# Antibody Fv substitutions against an actinomycete transcriptional regulator

Target, a transcriptional regulator from Actinomycetes (possibly one domain of it): MATDGFDPVIHPPPVLRICAFLEPVREEDFVALRDLLGTSDSTLNHQLETLAAAHYIDQWRFKRMGRNTVRIALSASGRRAFRAHLAALERLVEATPEQRSRNA

Starting Fv: VH: QVQLVQSGAEVKKPGASVKVSCKASGYISTDDKVHWVRQAPGQGLEWMGNIEFEDGYANYAEKFKNRVTMTRDTSISTAYMELSRLRSDDTAVYYCARTNGKLYKFYWGQGTLVTVSS VL: DIVMTQSPLSLPVTPGEPASISCRSSQNLEDLFGKINLEWYLQKPGQSPQLLIYKVSNRFSGVPDRFSGSGSGTDFTLKISRVEAEDVGVYYCFQSEFKPGTFGQGTKVEIK

The predicted pose of the binder on its target:
Amino acid sequence: MATDGFDPVIHPPPVLRICAFLEPVREEDFVALRDLLGTSDSTLNHQLETLAAAHYIDQWRFKRMGRNTVRIALSASGRRAFRAHLAALERLVEATPEQRSRNA
Amino acid sequence: QVQLVQSGAEVKKPGASVKVSCKASGYISTDDKVHWVRQAPGQGLEWMGNIEFEDGYANYAEKFKNRVTMTRDTSISTAYMELSRLRSDDTAVYYCARTNGKLYKFYWGQGTLVTVSS
Amino acid sequence: DIVMTQSPLSLPVTPGEPASISCRSSQNLEDLFGKINLEWYLQKPGQSPQLLIYKVSNRFSGVPDRFSGSGSGTDFTLKISRVEAEDVGVYYCFQSEFKPGTFGQGTKVEIK
């Protein structure tokens, strides 16, 4: 029996942080995301690849002032999965005996 | 099986607007994107933009950005493309295509001829 | 915009013979992960386009195995190992790595 909405693709902290940074925006530059996360190109690329394999991100390139840029966005599926994962974590916390009695 | 049915052919004058509909029947996913592609008589295919069906977010080709609006109505599984300030060179067949990359599904509508003449 | 250049633009064929269509992009189409969003479509006379090949070489569901795609970087090829009469129509390549997505100009395949 799987937990409702818990997502093992999103759960690892580096991937969770990526989703958290992408959720409030429609899209972000790869370089900006890398710098916000304080990570390397290769590390970020690896983490994005796991999200891409799950169909949780979209990427594309376009020219801006003669340069190619790479943009990353959570897909609709990715946003839904991230929000479901956060809800599942919240339910896990609410189920603890001490948490439940303190909130009652 | 999923079918996409588009609204009927339209004849418009220059300066008018046209709104083409694309209704899906059968099983569909909320993760779908709906693309709009046009084909002028005797010409090739031209991508105009797309819309994410679940949240209504649209991406437009720069060429059309100031004249096109893409919307959808989830309650009737229908996407719309509206092109304004029509010119004679907007005469084309307009296609919708509904895609889902996760399920590897791809469907096209039958096309809608829009004729712009004075 | 990324220009997709097809060759030839017209391809008369005899049924049973092989056919080959070339598509060249103005820029490398590899994404962050080394994947390429390059598709091939067939538009039969009087019909809407239909997907044949996605991500360079994957046949879409229901597409006969006489169709194959290959390529990398900027150069892509669609091959039909033995052309059948039902294969006539206009073939398009399409890239969606750069926005806007762009089609090649089309290759008309017809029986000679």

The light chain meets a target strand around Q59 to F62 and a helix running through N45 to A52. The heavy chain faces R26, H55, D58 and the helix carrying A76 to R80. Numbering is sequential along each chain. Binder residues are labelled heavy or light, and unlabelled residues belong to the target. All structures and binding effects here are computed, and none is measured.

## Heavy CDR-H1 and the R80 helix

The first variant combines T to Y at heavy position 30, D to I at heavy 31 and D to N at light 31. Heavy T30 grazes R80, heavy D31 rests against S77 and forms a salt bridge with R80, and light D31 hydrogen-bonds to Q59. The model expects binding to fall sharply. It cannot place the variant reliably, so there are no new contacts to read, and the starting design stays.

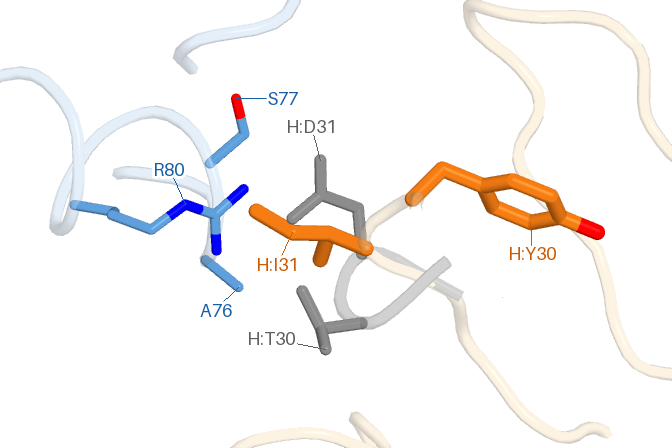
Heavy T30Y and D31I overlaid on the earlier pose near A76, S77 and R80, with old side chains gray, new ones orange and target residues blue. Dashes in these pictures mark polar contacts in a single prediction; the text counts only contacts that most of the models share.

Next comes D to Q at heavy position 31 alone, replacing the acid beside S77 and R80. Plausibly, this binder holds the target far worse. Again no dependable pose emerges. Glutamine is longer and neutral, which suggests that aspartate's charge, short reach or both matter here.

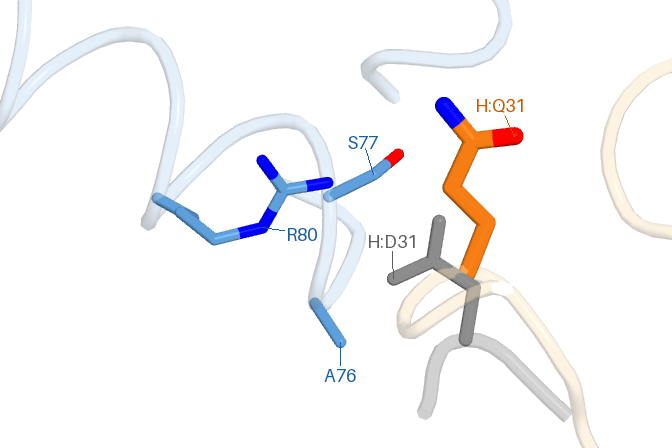
Heavy D31Q beside A76, S77 and R80.

T to E at heavy position 30 replaces the threonine that only skims R80. The variant is expected to bind more tightly and becomes the best design so far. The glutamate lies along A76, S77 and R80 and takes over the R80 salt bridge. Heavy D31 now hydrogen-bonds to the S77 side chain and the backbone of A76 and S77. Exposed amides at the start of a helix suit a short acid, so this rearrangement may contribute.

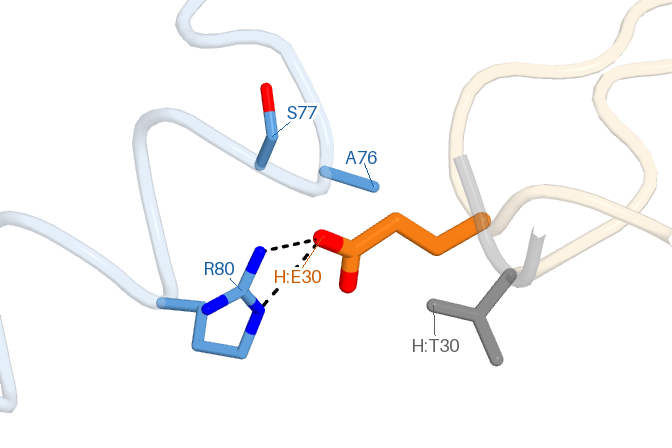
Heavy T30E with A76, S77 and R80.

## Heavy and light loops across the site

Y to W at heavy position 57 comes with F to W at light 98. The tyrosine leans on R26, and the phenylalanine on R61, F62 and N68. Predicted binding is better than that of the best design so far, and both substitutions carry forward. Heavy W57 also reaches R79, light W98 also reaches K63, and heavy A58 and N59 gain hydrogen bonds to R26. Broad rings suit long basic side chains, though either substitution could account for the gain.

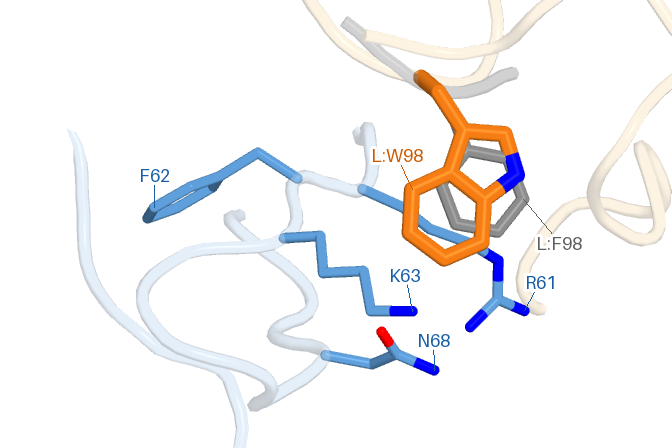
Light F98W with R61, F62, K63 and N68.

D to H at heavy position 31 is paired with E to Q at light 30. The aspartate hydrogen-bonds to A76 and S77, while the glutamate binds R61 through a backbone hydrogen bond. The model expects a steep drop in binding. Light Q30 keeps its bond. Heavy H31 finds R80 but loses the bonds to A76 and S77, and heavy E30 slips off both, making the histidine the likelier cause.

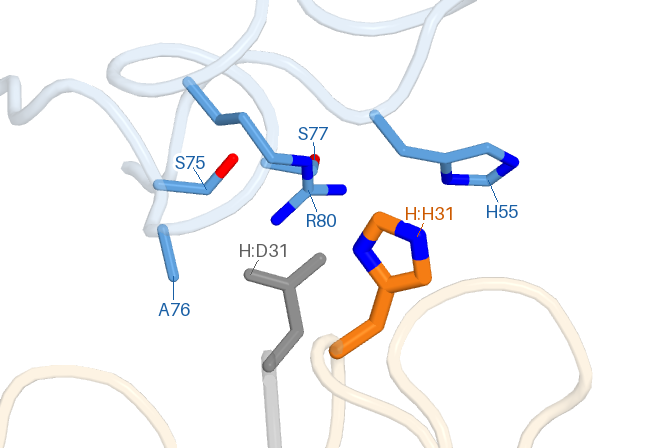
Heavy D31H among H55, S75, A76, S77 and R80.

L to Y at light position 32 replaces a leucine nestled against F30, N45 and Q59, with backbone hydrogen bonds to the last two. The prediction is much weaker binding. Tyrosine touches F30, N45 and V70, but the Q59 contact and the backbone bonds disappear. The ring is probably too bulky to let the loop sit closely.

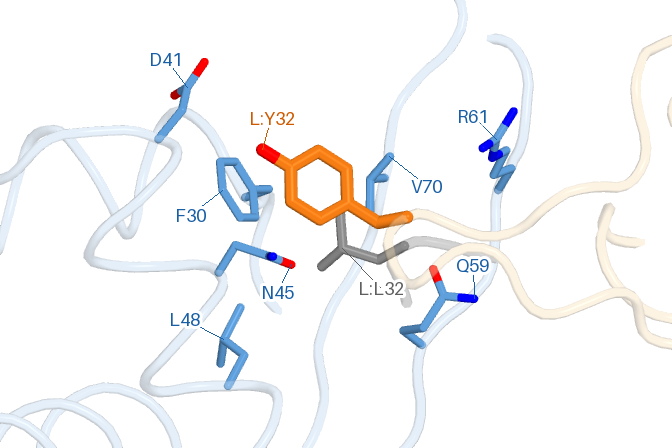
Light L32Y among F30, N45, L48, Q59 and V70.

The next variant makes D to S at heavy position 31 and K to S at heavy 102. The aspartate holds A76 and S77, and the lysine contacts H55 and pairs with D58. It is expected to bind far less tightly. Heavy S31 only brushes S77 and R80, and heavy S102 makes no lasting contact. Either loss could matter, but a small polar side chain does not appear to reproduce the aspartate's bonds.

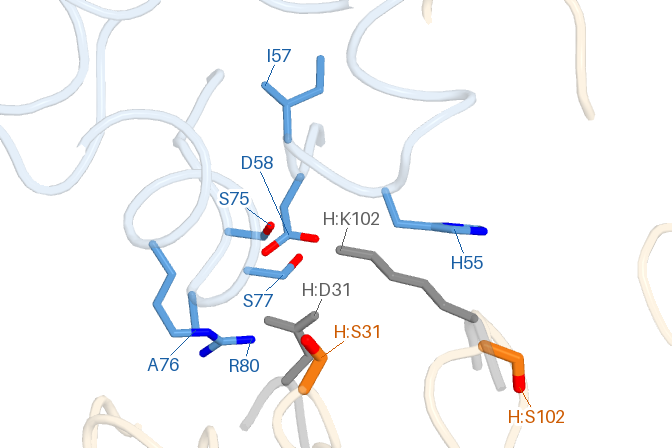
Heavy D31S and K102S near H55, D58, A76, S77 and R80.

A to W at heavy position 58 joins Q to R at light 27 and E to Q at light 97. Heavy A58 has a backbone hydrogen bond to R26, light Q27 skims K63 and N68, and light E97 bonds to Q59 and forms a salt bridge with R61. Modelled binding is far below that of the best design so far. Heavy W58 keeps its backbone bond. Light Q97 loses the salt bridge and the Q59 bond, while light R27 brings positive charge next to K63. Both charge changes look unsuited to this basic strand, though their effects cannot be separated.

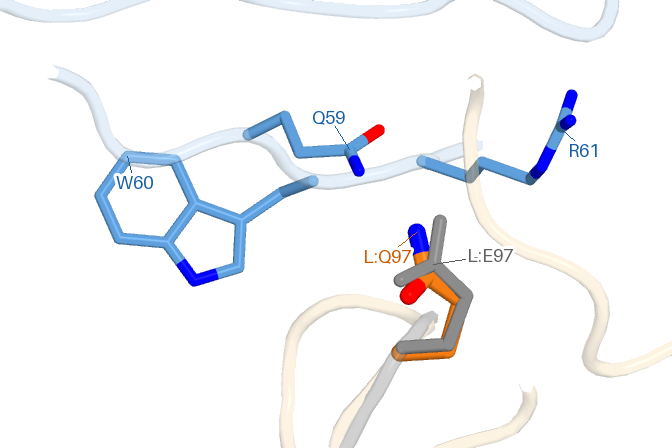
Light E97Q with Q59, W60 and R61.

F to W at heavy position 53, D to L at heavy 55 and K to R at light 99 come together. Heavy F53 has no steady partner, heavy D55 now just grazes A76 and R79, and light K99 lies against W60 and bonds backbone to backbone with R61. The model expects binding to rise, and all three enter the best design so far. Heavy L55 settles against A76 and R79, heavy W53 stays clear of the target, and light R99 repeats the lysine's contacts. The leucine's added nonpolar contact is a plausible but unisolated explanation.

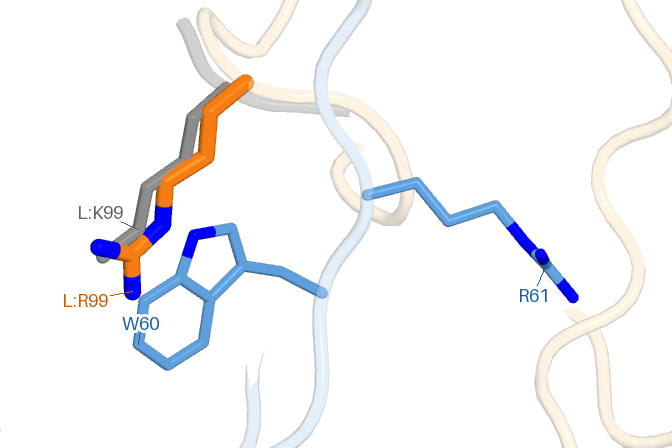
Light K99R beside W60 and R61.

## The R80 helix, R26 and the R61 strand

E to L at heavy position 30 replaces the glutamate that covers A76, S77 and R80 and pairs with the arginine. This binder plausibly holds the target about as well, so the glutamate stays. Leucine still meets S77 and R80 without a salt bridge. Enough length to reach the helix may matter more than charge.

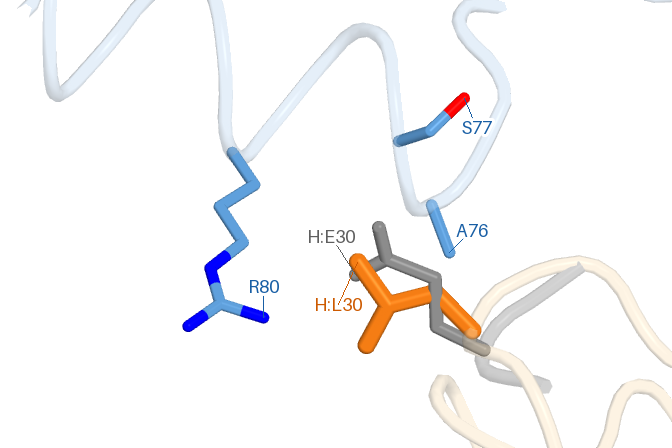
Heavy E30L near A76, S77 and R80.

E to S at heavy position 30 removes the same glutamate, alongside W to R at light 98, whose ring rests on R61, F62 and N68. The variant is expected to bind much less tightly. Serine hardly reaches the helix. Light R98 hydrogen-bonds to N68 but leaves F62 and sits against R61 and K63. Lost surface at either position could contribute, as could the added positive charge.

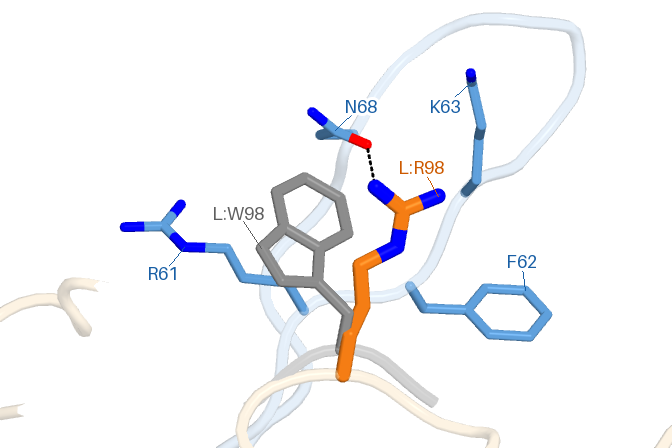
Light W98R with R61, F62, K63 and N68.

W to T at heavy position 57 accompanies E to Y at light 30. The tryptophan spans R26 and R79, and the glutamate has its backbone bond to R61. Predicted binding is on par with the best design so far, which is retained. Threonine keeps R26 but loses R79, and tyrosine preserves the backbone bond. Unless the effects cancel, neither original side chain seems essential.

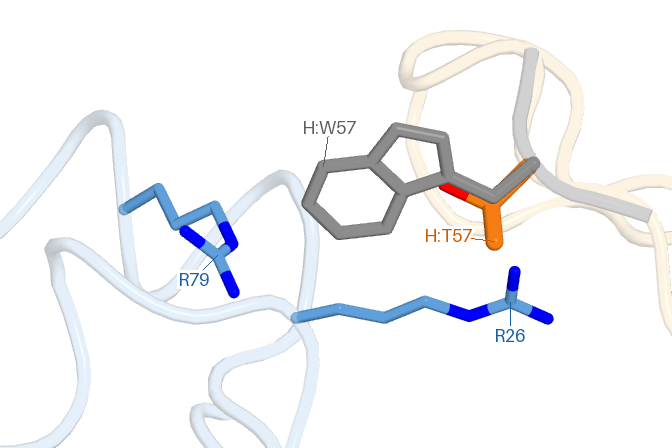
Heavy W57T beside R26 and R79.

## Light CDR-L1 and the N45 helix

L to I at light position 32 reshapes the side chain now touching F30, N45, Q59 and V70. The model expects binding to hold, and leucine stays. Isoleucine keeps F30, Q59, V70 and the backbone bond to N45, though not the bond to Q59. Given the tyrosine result, this pocket seems to favor a medium aliphatic side chain.

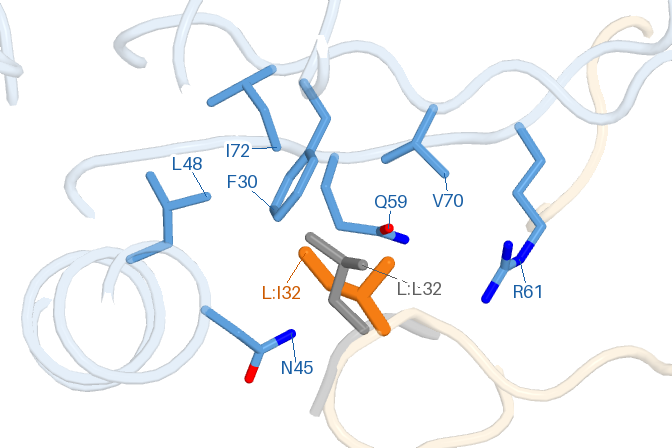
Light L32I among F30, N45, Q59 and V70.

K to R at heavy position 102 is combined with F to V at light 33. The lysine touches H55, and the phenylalanine lies across N45, L48, E49 and A52. The prediction is weaker binding. Arginine maintains the H55 contact, but valine reaches only E49, and light L32 loses its backbone bonds. Removing the ring from the helix face is the more likely cause.

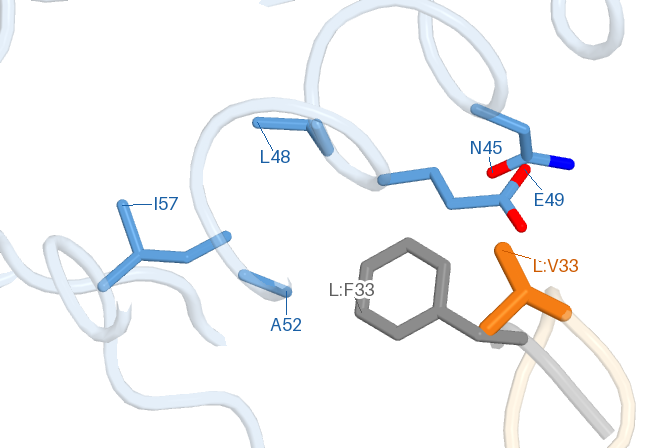
Light F33V against N45, L48, E49 and A52.

## Heavy CDR-H1 and light CDR-L3

S to F at heavy position 29 comes with E to L at heavy 30. The serine has no regular target contact, while the glutamate lies along A76, S77 and R80. The variant is expected to bind about as tightly and is not adopted. Heavy F29 finds no partner, and heavy L30 covers the glutamate's patch, again suggesting that the salt bridge is dispensable.

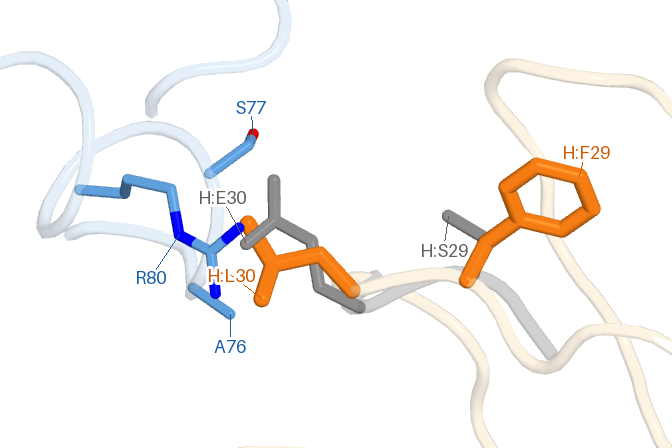
Heavy S29F and E30L near A76, S77 and R80.

W to I at light position 98 is paired with R to S at light 99. The tryptophan contacts R61, F62 and N68, and the arginine lies against W60. Modelled binding is worse than that of the best design so far. Isoleucine retains only R61, and serine keeps the backbone bond to R61 but leaves W60. New hydrogen bonds elsewhere in the light chain apparently fail to make up for the lost surface.

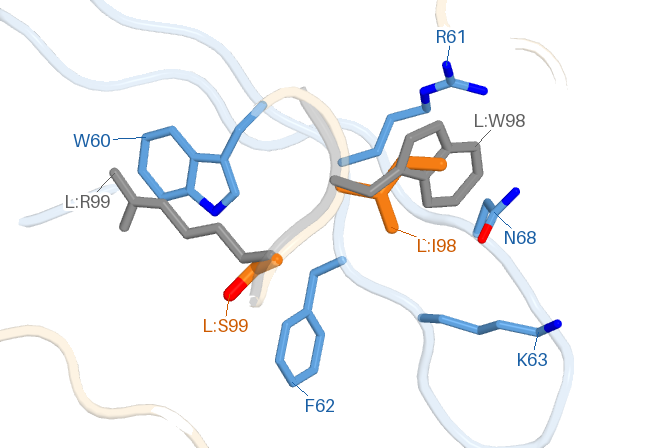
Light W98I and R99S with W60, R61, F62 and N68.

## What the target favors

The best design overall carries heavy T30E, F53W, D55L and Y57W with light F98W and K99R. It has a confidently modelled interface and is predicted to bind far better than the start.

Its sequence: VH: QVQLVQSGAEVKKPGASVKVSCKASGYISEDDKVHWVRQAPGQGLEWMGNIEWELGWANYAEKFKNRVTMTRDTSISTAYMELSRLRSDDTAVYYCARTNGKLYKFYWGQGTLVTVSS VL: DIVMTQSPLSLPVTPGEPASISCRSSQNLEDLFGKINLEWYLQKPGQSPQLLIYKVSNRFSGVPDRFSGSGSGTDFTLKISRVEAEDVGVYYCFQSEWRPGTFGQGTKVEIK

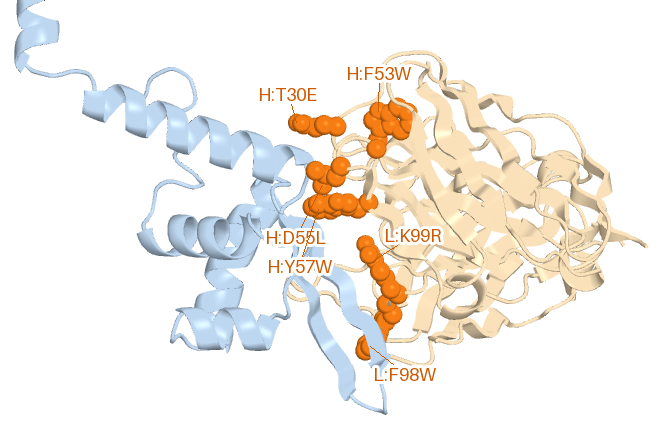
The whole complex, with the target pale blue, the binder pale orange and side chains that differ from the start as orange spheres.

On the heavy chain, the predictions favor aspartate at position 31, bonded to the start of the R80 helix. Every variant replacing it fares far worse, including the one with no other substitution. Heavy 30 suits glutamate or leucine, both long enough to lie along that helix. Leucine at heavy 55 and a long basic residue at heavy 102 are supported only by combined substitutions.

On the light chain, they favor leucine or isoleucine at position 32. Combined substitutions also point to an aromatic ring at light 33, an acid at light 97 facing R61, a large aromatic at light 98 and a long side chain at light 99 against W60. Heavy 29, heavy 57 and light 30 appear more tolerant.

The predictions argue against a bulky ring at light 32, smaller side chains at light 33, 98 and 99, and new positive charge beside R61 and K63.